Side-chain replacements in an antibody Fv modelled against an acyl carrier protein

The starting design was an antibody Fv that lay across a largely helical face of an acyl carrier protein from an unclassified Roseateles. All structures were modelled, so every effect on binding described here is a prediction rather than a measurement.

Target sequence: MSTTTTEISQTLKTCLSGLAQGGAEVDLVNEDTNLFDVGIDSMNMTELVLRIEERFGLMLMPEELSADLFTRYGRLVDFVQRKLTHE

Starting design: VH: QVQLVQSGAEVKKPGSSVKVSCKASGGSVVKRIIGWVRQAPGQGLEWVGSVYQMYGITNYARKFQGRVTITADKSSNIAYMELTSLRFEDTAVYYCARLGLYNLLQPDKIKDGDRHVWGQGTTVTVSS VL: QSALTQPPSASGSPGQSVTISCTGTYNDVGLLNYISWYQQHAGKVPKLMIFEVSYRPSGVPDRFSGSKSGNTASLTVSGLQAEDEADYYCSSTPGSVLYRVFGGGTKLTVL

Structure prediction before any mutation:
């Protein structure tokens, strides 16, 4: 586990703020969390993506985004890490 | 460098419409959020709305809902803001802005193409 | 009425520090860290000085700093110089990155 992965996860959790229904679930998010279980849905997923773009300085194409990225939080973290290293 | 060049000043009568253009060079208008901000004479900044054309989404400030349409055209690389049913209080400078992308992990390493960029502004005067 | 409240004016002498406040609701300011500050000289386009509460884009002097406590964000301009005389606006993104709200602006005068 690298410090870069930890920093990505910390920043990514800030992107979830205000989107997770039911309050404090962001603090409980770990690499195995299905984000659809903590309040992400088709309506707010776009907002999450836009927040990821703004906070990581990324340009994400819609065809790069699949629901599978959001069914396991660790997969989303790895995706962001790959985008940052390929910039 | 990304640059935004807006269309020229407009003088309009109340009840008419205006369509302001915002042409980008060095960066895409459809692959970034393009926002519109206005400033009435001697007044502060006021958000009008935005478009992110690649995702097919817009957002309009409640004050302008129903009177504003914001679009972006991929082929010309021009964004547009159209405001209808103009009133005297719509007299303002209208700015487009291409919103920046900033990496919070390395905030000192912002690429030129990712900086927040403003157009030069378009003066719209509504008078009879 | 602006969603974010700023003092209409502020002043300081060269070399001093001035702090400009930006107060809103929990949803406008307290909940998220999407707070930006813009500088606008007379007759010029606005310039982004601070994003994400406290981060400076490259090319912005480190004498400009930002912070947040509760529902109030603050911009501090230290070591005041004549060229700092301008209008300053805070902005936030309540709920969506597609939507911005602005404070009413603060005219900073360098005495």
């Amino acid at each position: 586990m690298s410090t870069t992965t930890t920093e990505i996860s910390q920043t990514l959790k800030t992107c979830l703020s205000g989107l997770a229904q039911g309050g404090a679930e962001v603090d409980l998010v770990n690499e195995d969390t299905n984000l659809f279980d903590v309040g992400i849905d088709s309506m707010n997923m776009t907002e999450l993506v836009l927040r990821i773009e703004e906070r990581f300085g990324l340009m994400l194409m819609p065809e790069e985004l699949s629901a599978d990225l959001f069914t396991r939080y660790g997969r989303l973290v790895d995706f962001v890490q790959r985008k940052l290293t390929h910039e | 460098q990304v640059q935004l060049v807006q269309s020229g000043a407009e003088v309009k009568k109340p009840g008419s419409s205006v369509k302001v253009s915002c042409k980008a060079s060095g960066g895409s208008v459809v692959k970034r959020i393009i926002g519109w901000v206005r400033q009435a004479p001697g007044q502060g900044l006021e958000w009008v709305g935005s478009v992110y054309q690649m995702y097919g989404i817009t957002n309009y400030a409640r004050k302008f809902q129903g009177r504003v349409t914001i679009t972006a055209d991929k082929s010309s690389n021009i964004a547009y803001m159209e405001l209808t049913s103009l009133r005297f209080e719509d007299t303002a400078v209208y700015y487009c802005a291409r919103l920046g992308l900033y990496n919070l992990l390395q905030p000192d390493k912002i690429k030129d193409g990712d900086r927040h960029v403003w157009g030069q502004g378009t003066t719209v005067t509504v008078s009879s | 009425q602006s969603a974010l409240t700023q003092p209409p004016s502020a002043s300081g002498s060269p070399g001093q520090s001035v702090t400009i406040s930006c107060t809103g609701t929990y949803n406008d300011v307290g909940l998220l860290n999407y707070i930006s500050w813009y500088q606008q000289h007379a007759g010029k386009v606005p310039k982004l000085m601070i994003f994400e509460v406290s981060y400076r884009p490259s090319g912005v002097p480190d004498r400009f700093s930002g912070s947040k406590s509760g529902n109030t964000a603050s911009l501090t301009v230290s070591g005041l110089q004549a060229e700092d005389e301008a209008d300053y606006y805070c902005s936030s993104t309540p709920g969506s990155v597609l939507y911005r709200v602005f404070g009413g602006g603060t005219k900073l005068t360098v005495l």

Numbering runs sequentially along each chain. Residues marked heavy or light belong to the antibody, and all others to the target.

The heavy chain's CDR-H2 loop rested on Leu50, Glu53 and the stretch from Leu60 to Leu65. CDR-H3 formed backbone hydrogen bonds with Glu54 and Arg55 and reached Phe56, Glu7 and Ile8. The light chain covered Glu47, Leu50 and Arg51, with salt bridges from light Arg100 to Glu54 and light Glu52 to Arg55.

(1) The first design changed heavy tyrosine 52 to asparagine and heavy tyrosine 55 to methionine. The former ring had touched Leu50 and hydrogen-bonded to Glu53, while the latter lay against Leu50, Pro62 and Leu65 and bonded to the Leu60 backbone. The pair was predicted to diminish binding relative to the start. Heavy Asn52 kept only Leu50 and heavy Met55 met only Val49, so lost hydrogen bonds and packing probably both contributed.

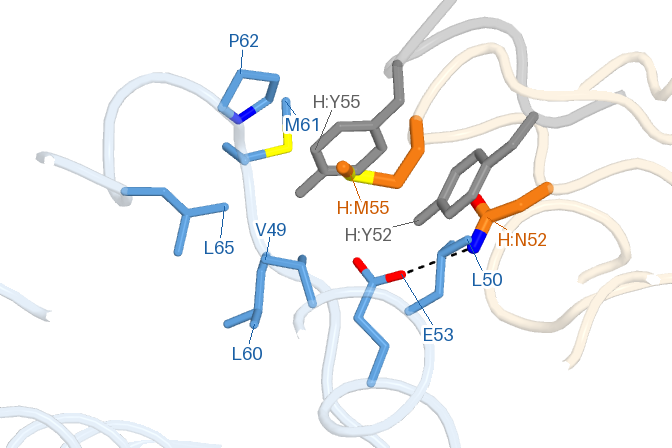
Heavy tyrosine 52 to asparagine and tyrosine 55 to methionine near Leu50, Glu53 and Pro62, with old side chains gray, new ones orange and target residues blue. Only one of the repeated predictions is pictured each time, with dashes for its possible hydrogen bonds; only those that persist from model to model count as bonds in the text.

(2) Heavy arginine 32 to tyrosine was combined with heavy asparagine 103 to methionine. The arginine had grazed Met59, and the asparagine had rested on Phe56. This design was a far poorer predicted binder than the start. It could not be placed reliably on the target, leaving the cause unresolved.

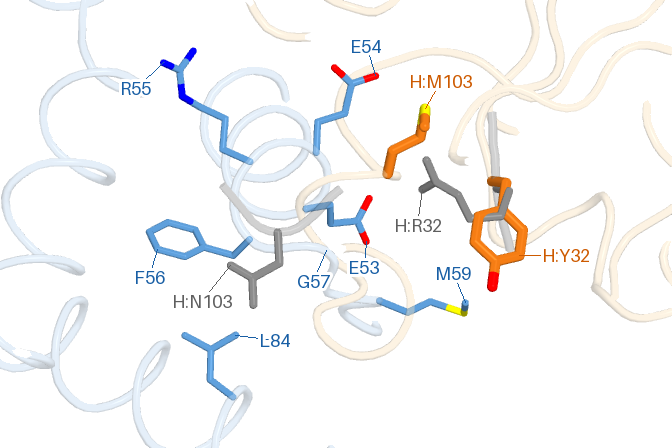
Heavy arginine 32 to tyrosine and asparagine 103 to methionine near Phe56 and Met59, overlaid on the earlier pose.

(3) The replacements were heavy arginine 32 to tyrosine, heavy tyrosine 52 to isoleucine, heavy tyrosine 55 to tryptophan and light leucine 31 to proline. The tyrosines had spanned Leu50, Glu53 and Pro62, while the others skimmed Met59 and Gly18. In silico, the design greatly underperformed the start. No dependable binding position emerged, although isoleucine could not have kept the hydrogen bond to Glu53.

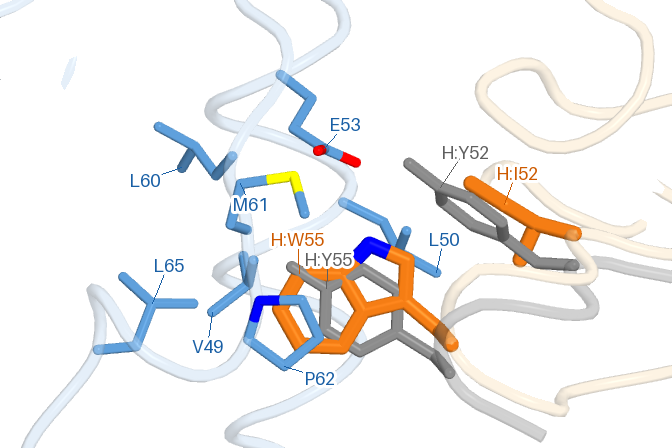
Heavy tyrosine 52 to isoleucine and tyrosine 55 to tryptophan near Leu50, Glu53 and Pro62.

(4) This design changed heavy tyrosine 102 to histidine, light serine 96 to arginine and light valine 97 to lysine. The tyrosine's backbone had bonded to Glu54. Both light residues had bonded to Glu47, and the valine also touched Leu50 and Arg51. The predicted effect was strongly negative. Heavy His102 added a backbone bond to Gly57 and light Lys97 paired with Glu54, but both bonds to Glu47 disappeared, suggesting that added positive charge was a poor substitute for a close fit.

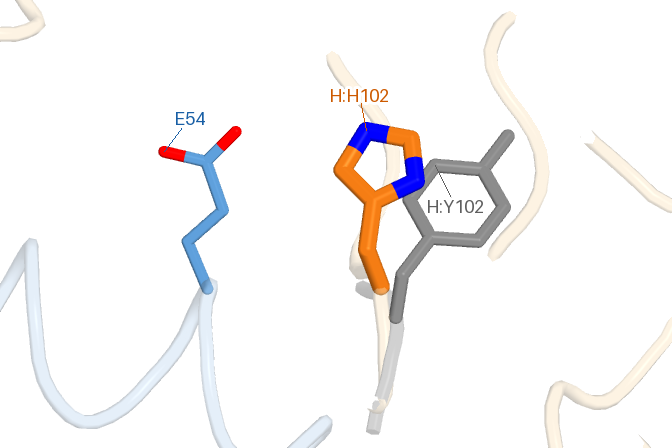
Heavy tyrosine 102 to histidine beside Glu54.

(5) Heavy tyrosine 52 to arginine accompanied heavy isoleucine 57 to valine. The tyrosine had contacted Leu50 and Glu53, and the isoleucine had brushed Thr46 and Leu50. These replacements were predicted to boost binding and were carried forward. Heavy Arg52 stayed against Leu50, formed a salt bridge with Glu53 and bonded to the Leu60 backbone, while heavy Val57 settled on Thr46. Arginine's long stem and charged tip plausibly suited a nonpolar patch bordered by an acid.

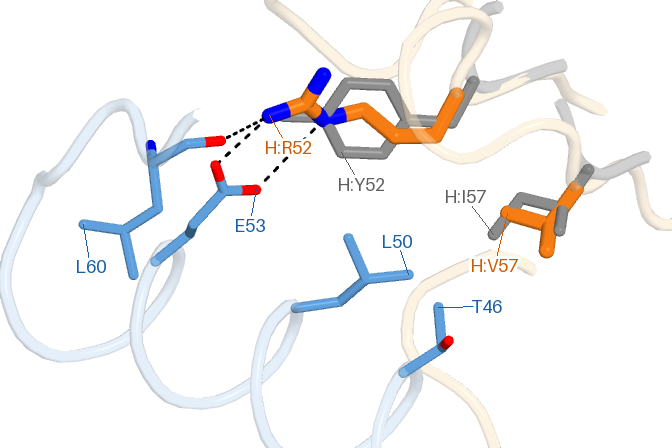
Heavy tyrosine 52 to arginine and isoleucine 57 to valine near Thr46, Leu50, Glu53 and Leu60.

(6) Design 5 next received heavy isoleucine 33 to alanine, heavy tyrosine 55 to valine, heavy leucine 105 to alanine and light leucine 98 to asparagine. The old residues had respectively grazed Glu54, covered the patch around Val49 and Pro62, touched Glu7, Ile8 and Phe56, and lain on Leu50. The design fell far below the best design so far in silico. Its placement was uncertain, perhaps because so much nonpolar surface had been removed.

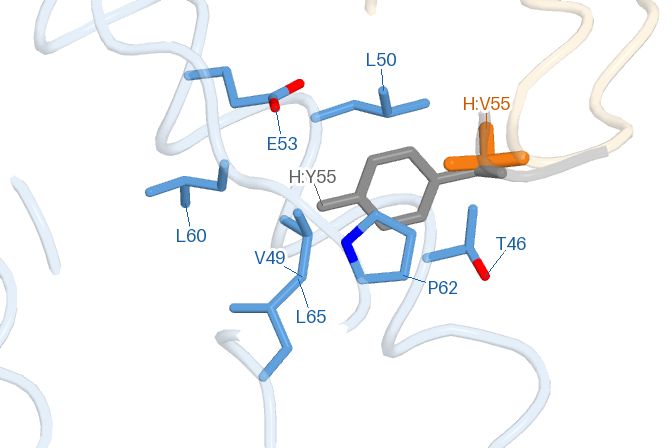
Heavy tyrosine 55 to valine near Val49, Leu60, Pro62 and Leu65.

(7) The replacements were heavy tyrosine 55 to glutamate, heavy leucine 104 to valine and light leucine 32 to isoleucine. The tyrosine had covered the Pro62 patch, the heavy leucine had held Arg55, and the light leucine had skimmed Ser17 and Arg51. Predicted binding diminished sharply against design 5. Heavy Val104 preserved its contacts and light Ile32 made no persistent ones. Heavy Glu55 lost the ring's packing and sat near Glu53, which probably repelled it.

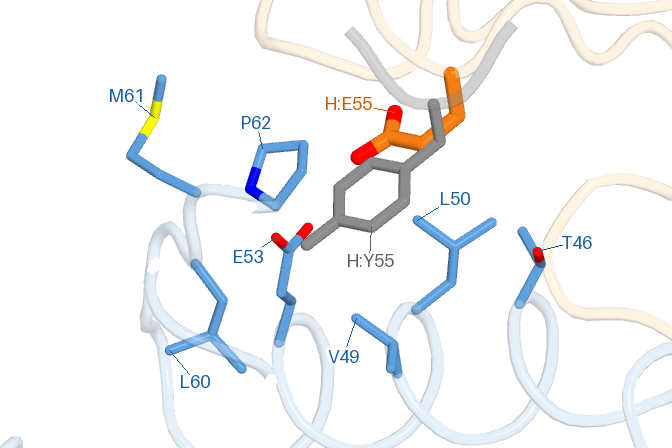
Heavy tyrosine 55 to glutamate near Leu50, Glu53 and Pro62.

(8) Heavy leucine 104 to valine was joined by light leucine 31 to phenylalanine and light leucine 98 to phenylalanine. These leucines had met Arg55, Ser17 (faintly) and Leu50, respectively. The result was a much poorer predicted binder than design 5. The Arg55 and Leu50 contacts survived, light Phe31 reached Gly18, and heavy Met54 left Pro62. Such modest changes did not explain the decline.

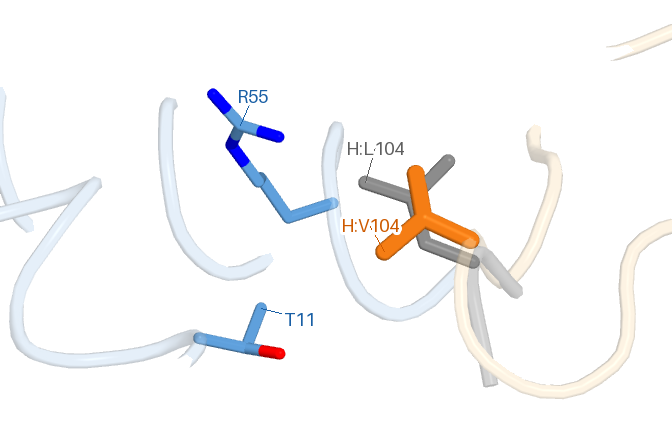
Heavy leucine 104 to valine near Thr11 and Arg55.

(9) Heavy tyrosine 55 to leucine was paired with heavy lysine 111 to tryptophan. The tyrosine had bonded to the Leu60 backbone amid extensive packing, whereas the lysine only brushed Glu87. The design underperformed the best design so far in silico. The antibody shifted, with heavy Trp111 on Phe56 and Gly57 and heavy Leu55 touching only Leu50. Leucine apparently lacked the reach and hydrogen-bond donor to stand in for tyrosine.

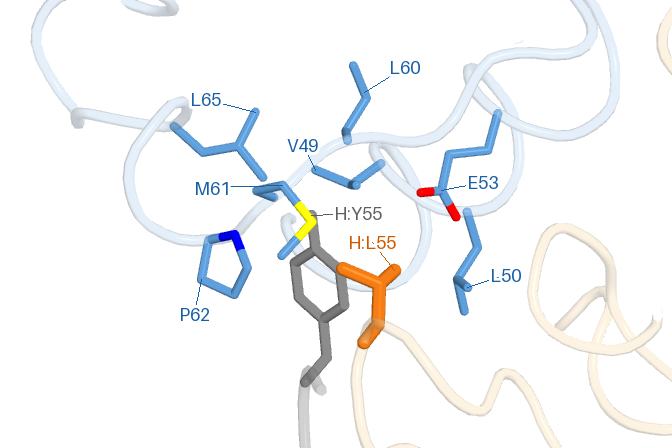
Heavy tyrosine 55 to leucine near Leu50, Leu60 and Pro62.

(10) This design changed heavy arginine 52 to tyrosine and heavy valine 57 to threonine. The arginine had engaged Leu50, Glu53 and Leu60, and the valine Thr46. Relative to design 5, the predicted effect was negative. A neutral hydrogen bond replaced the Glu53 salt bridge, and the more polar heavy Thr57 lost hold of Thr46. This supported the arginine and valine pair without separating their contributions.

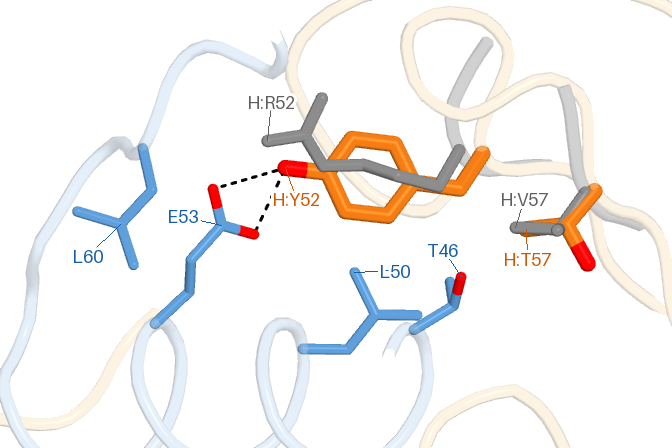
Heavy arginine 52 to tyrosine and valine 57 to threonine near Thr46, Leu50 and Glu53.

(11) The replacements were heavy methionine 54 to threonine, light asparagine 33 to threonine and light serine 96 to lysine. The methionine had rested on Met61 and Pro62, the asparagine had grazed Arg55, and the serine had bonded to Glu47. The design outperformed design 5 in silico and became the best design so far. Heavy Thr54 kept only Met61, light Thr33 had no lasting contact, and light Lys96 lay against Glu47. The contacts gave no clear reason for the gain.

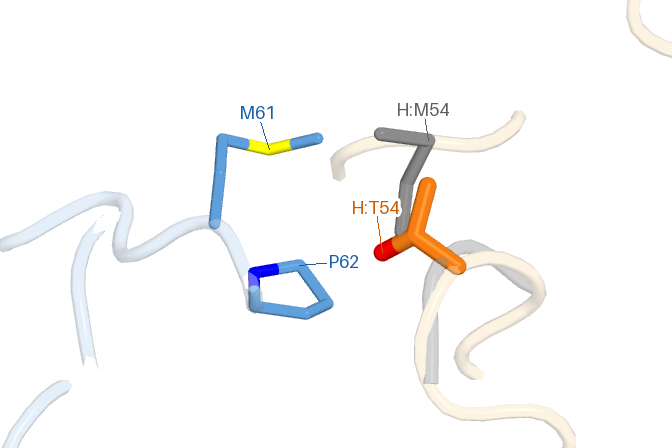
Heavy methionine 54 to threonine beside Met61 and Pro62.

(12) Design 11 received heavy leucine 104 to tyrosine, light valine 97 to lysine and light leucine 98 to isoleucine. The leucines had contacted Arg55 and Leu50, respectively, and the valine had bonded through its backbone to Glu47 while touching Leu50, Arg51 and Glu54. Together they were predicted to diminish binding greatly. No reliable complex was obtained. As in design 4, lysine may have fitted poorly in the valine's compact site.

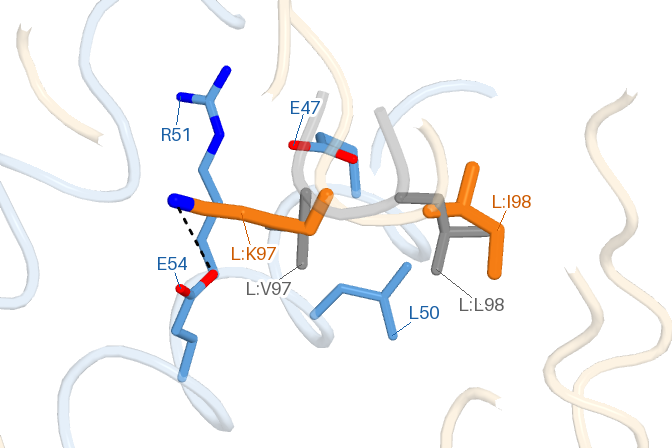
Light valine 97 to lysine and leucine 98 to isoleucine near Glu47, Leu50, Arg51 and Glu54.

(13) Light tyrosine 34 to leucine accompanied light glycine 95 to alanine. The tyrosine had lain on Glu54 and Arg55, hydrogen-bonding to the latter, and the glycine's backbone had bonded to Arg51. Compared with design 11, this was a far poorer predicted binder. Its position on the target was uncertain, but losing the hydroxyl or crowding the glycine's site could have disturbed the hold on both arginines.

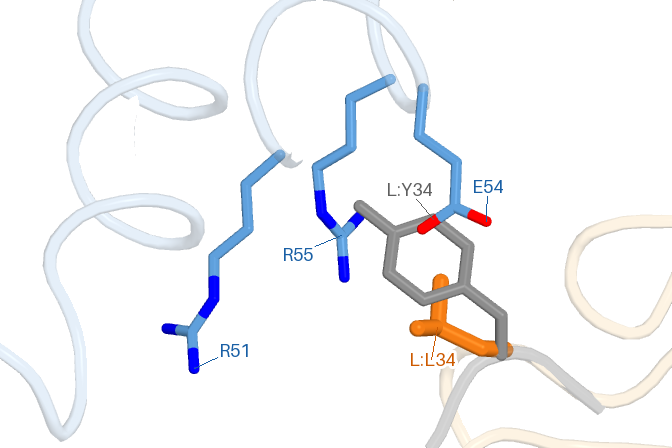
Light tyrosine 34 to leucine near Arg51, Glu54 and Arg55, overlaid on the earlier pose.

(14) This design changed heavy lysine 31 to serine, heavy threonine 54 to leucine, heavy leucine 101 to alanine and light lysine 96 to serine. The old residues had respectively touched Met59 and Met61, Met61 alone, Gly57 and Leu58, and Glu47. The predicted effect was positive, and the design succeeded design 11 as the best design so far. Heavy Ser31 kept Met59, heavy Leu54 spanned Met61 and Pro62, heavy Ala101 met Glu54, and light Ser96 bonded to Glu47 again. Heavy Arg32 gained a bond to the Leu58 backbone, while heavy Arg52 lost its bond to Leu60. Smaller side chains may have eased the fit, though no replacement could be credited alone.

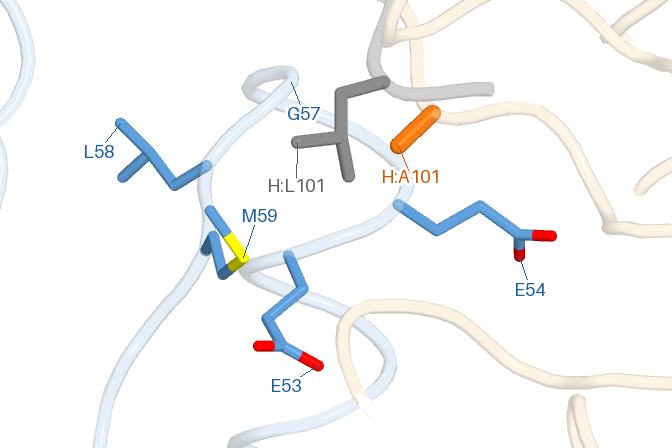
Heavy leucine 101 to alanine near Glu54, Gly57 and Leu58.

(15) Four heavy-chain replacements followed: serine 31 to methionine, arginine 32 to threonine, tyrosine 55 to tryptophan and asparagine 103 to tyrosine. The originals had engaged Met59, the Leu58 backbone, the Pro62 patch and Phe56, respectively. The design greatly underperformed design 14 in silico. All three larger residues packed more widely, and heavy Trp55 still bonded to Leu60. However, heavy Thr32 lost contact and heavy Leu104 lost its backbone bond to Arg55, which may have outweighed the extra packing.

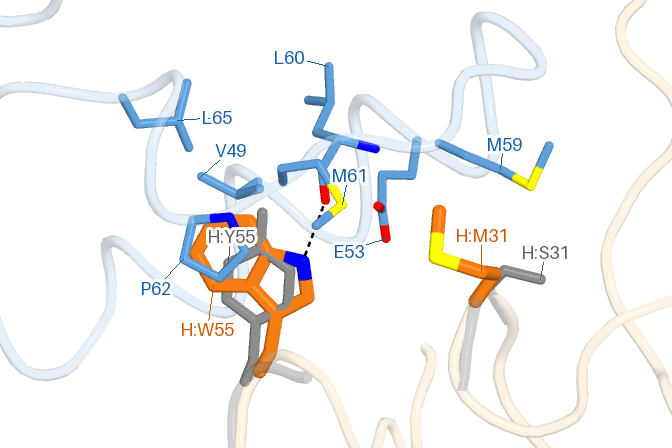
Heavy serine 31 to methionine and tyrosine 55 to tryptophan near Met59, Leu60, Met61 and Pro62.

(16) Heavy arginine 32 to phenylalanine was combined with light leucine 98 to phenylalanine. The arginine had bonded to the Leu58 backbone, and the leucine had rested on Leu50. Against design 14, the predicted effect was strongly negative. Light Phe98 kept Leu50, but heavy Phe32 found no stable partner, and heavy-chain packing on Thr46 and Ile8 was lost. The missing hydrogen bond or the rings' bulk may have been responsible.

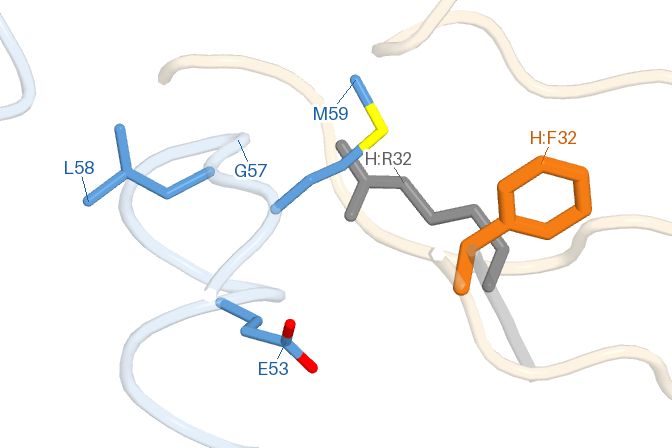
Heavy arginine 32 to phenylalanine near Gly57, Leu58 and Met59.

(17) The heavy chain received serine 31 to aspartate, arginine 52 to glutamine, tyrosine 55 to proline and leucine 104 to isoleucine. Their predecessors had engaged Met59, Leu50 and Glu53, the Pro62 patch, and Arg55, respectively. The set was predicted to diminish binding severely relative to design 14. No credible arrangement emerged, plausibly because glutamine could not form the salt bridge and proline could not supply the ring's contacts.

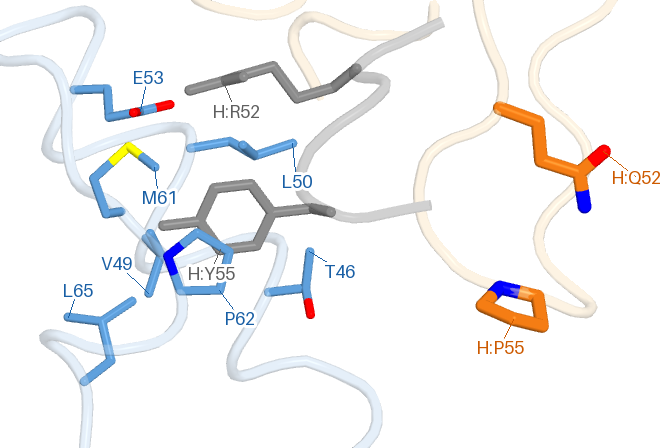
Heavy arginine 52 to glutamine and tyrosine 55 to proline near Leu50, Glu53 and Pro62, overlaid on the earlier pose.

Design 14 was the best overall, a far better predicted binder than the start, with a confidently modelled interface. It differed from the start in heavy Ser31, Arg52, Leu54, Val57 and Ala101, and in light Thr33.

Final design: VH: QVQLVQSGAEVKKPGSSVKVSCKASGGSVVSRIIGWVRQAPGQGLEWVGSVRQLYGVTNYARKFQGRVTITADKSSNIAYMELTSLRFEDTAVYYCARLGAYNLLQPDKIKDGDRHVWGQGTTVTVSS VL: QSALTQPPSASGSPGQSVTISCTGTYNDVGLLTYISWYQQHAGKVPKLMIFEVSYRPSGVPDRFSGSKSGNTASLTVSGLQAEDEADYYCSSTPGSVLYRVFGGGTKLTVL

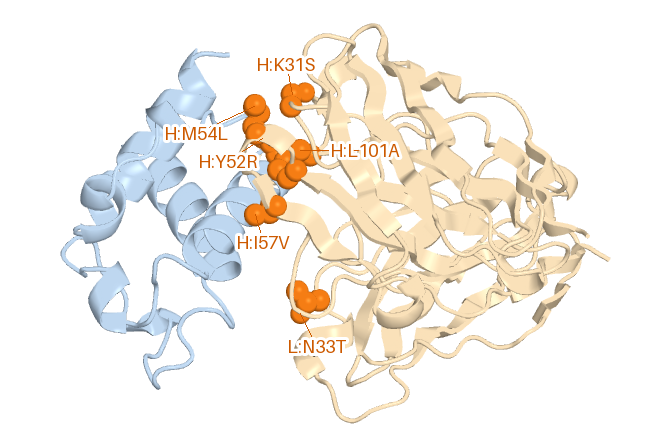
The final complex, with the target pale blue, the binder pale orange and side chains that differ from the start as orange spheres.

The predictions favored a binder that combined nonpolar packing with well-placed polar groups. On the heavy chain, they preferred Arg52 opposite Glu53, Val57 on Thr46, and Tyr55 covering Val49, Pro62 and Leu65 while bonding to Leu60. Heavy Arg32 supplied a donor for the Leu58 backbone, and heavy Tyr102 and Leu104 made backbone bonds to Glu54 and Arg55. Small residues at heavy 31 and 101 and leucine at heavy 54 were favored as part of one set.

On the light chain, the predictions favored compact Gly95, Ser96 and Val97 against Glu47 and Arg51, Leu98 on Leu50, and Tyr34 beside Arg55, with the salt bridges from light Glu52 and light Arg100 intact. They disfavored designs that replaced heavy Tyr55 or Arg32, put an acid near Glu53, or introduced lysine at light 97 or phenylalanine at light 98. Because replacements always came in groups, these preferences remained inferences about individual positions.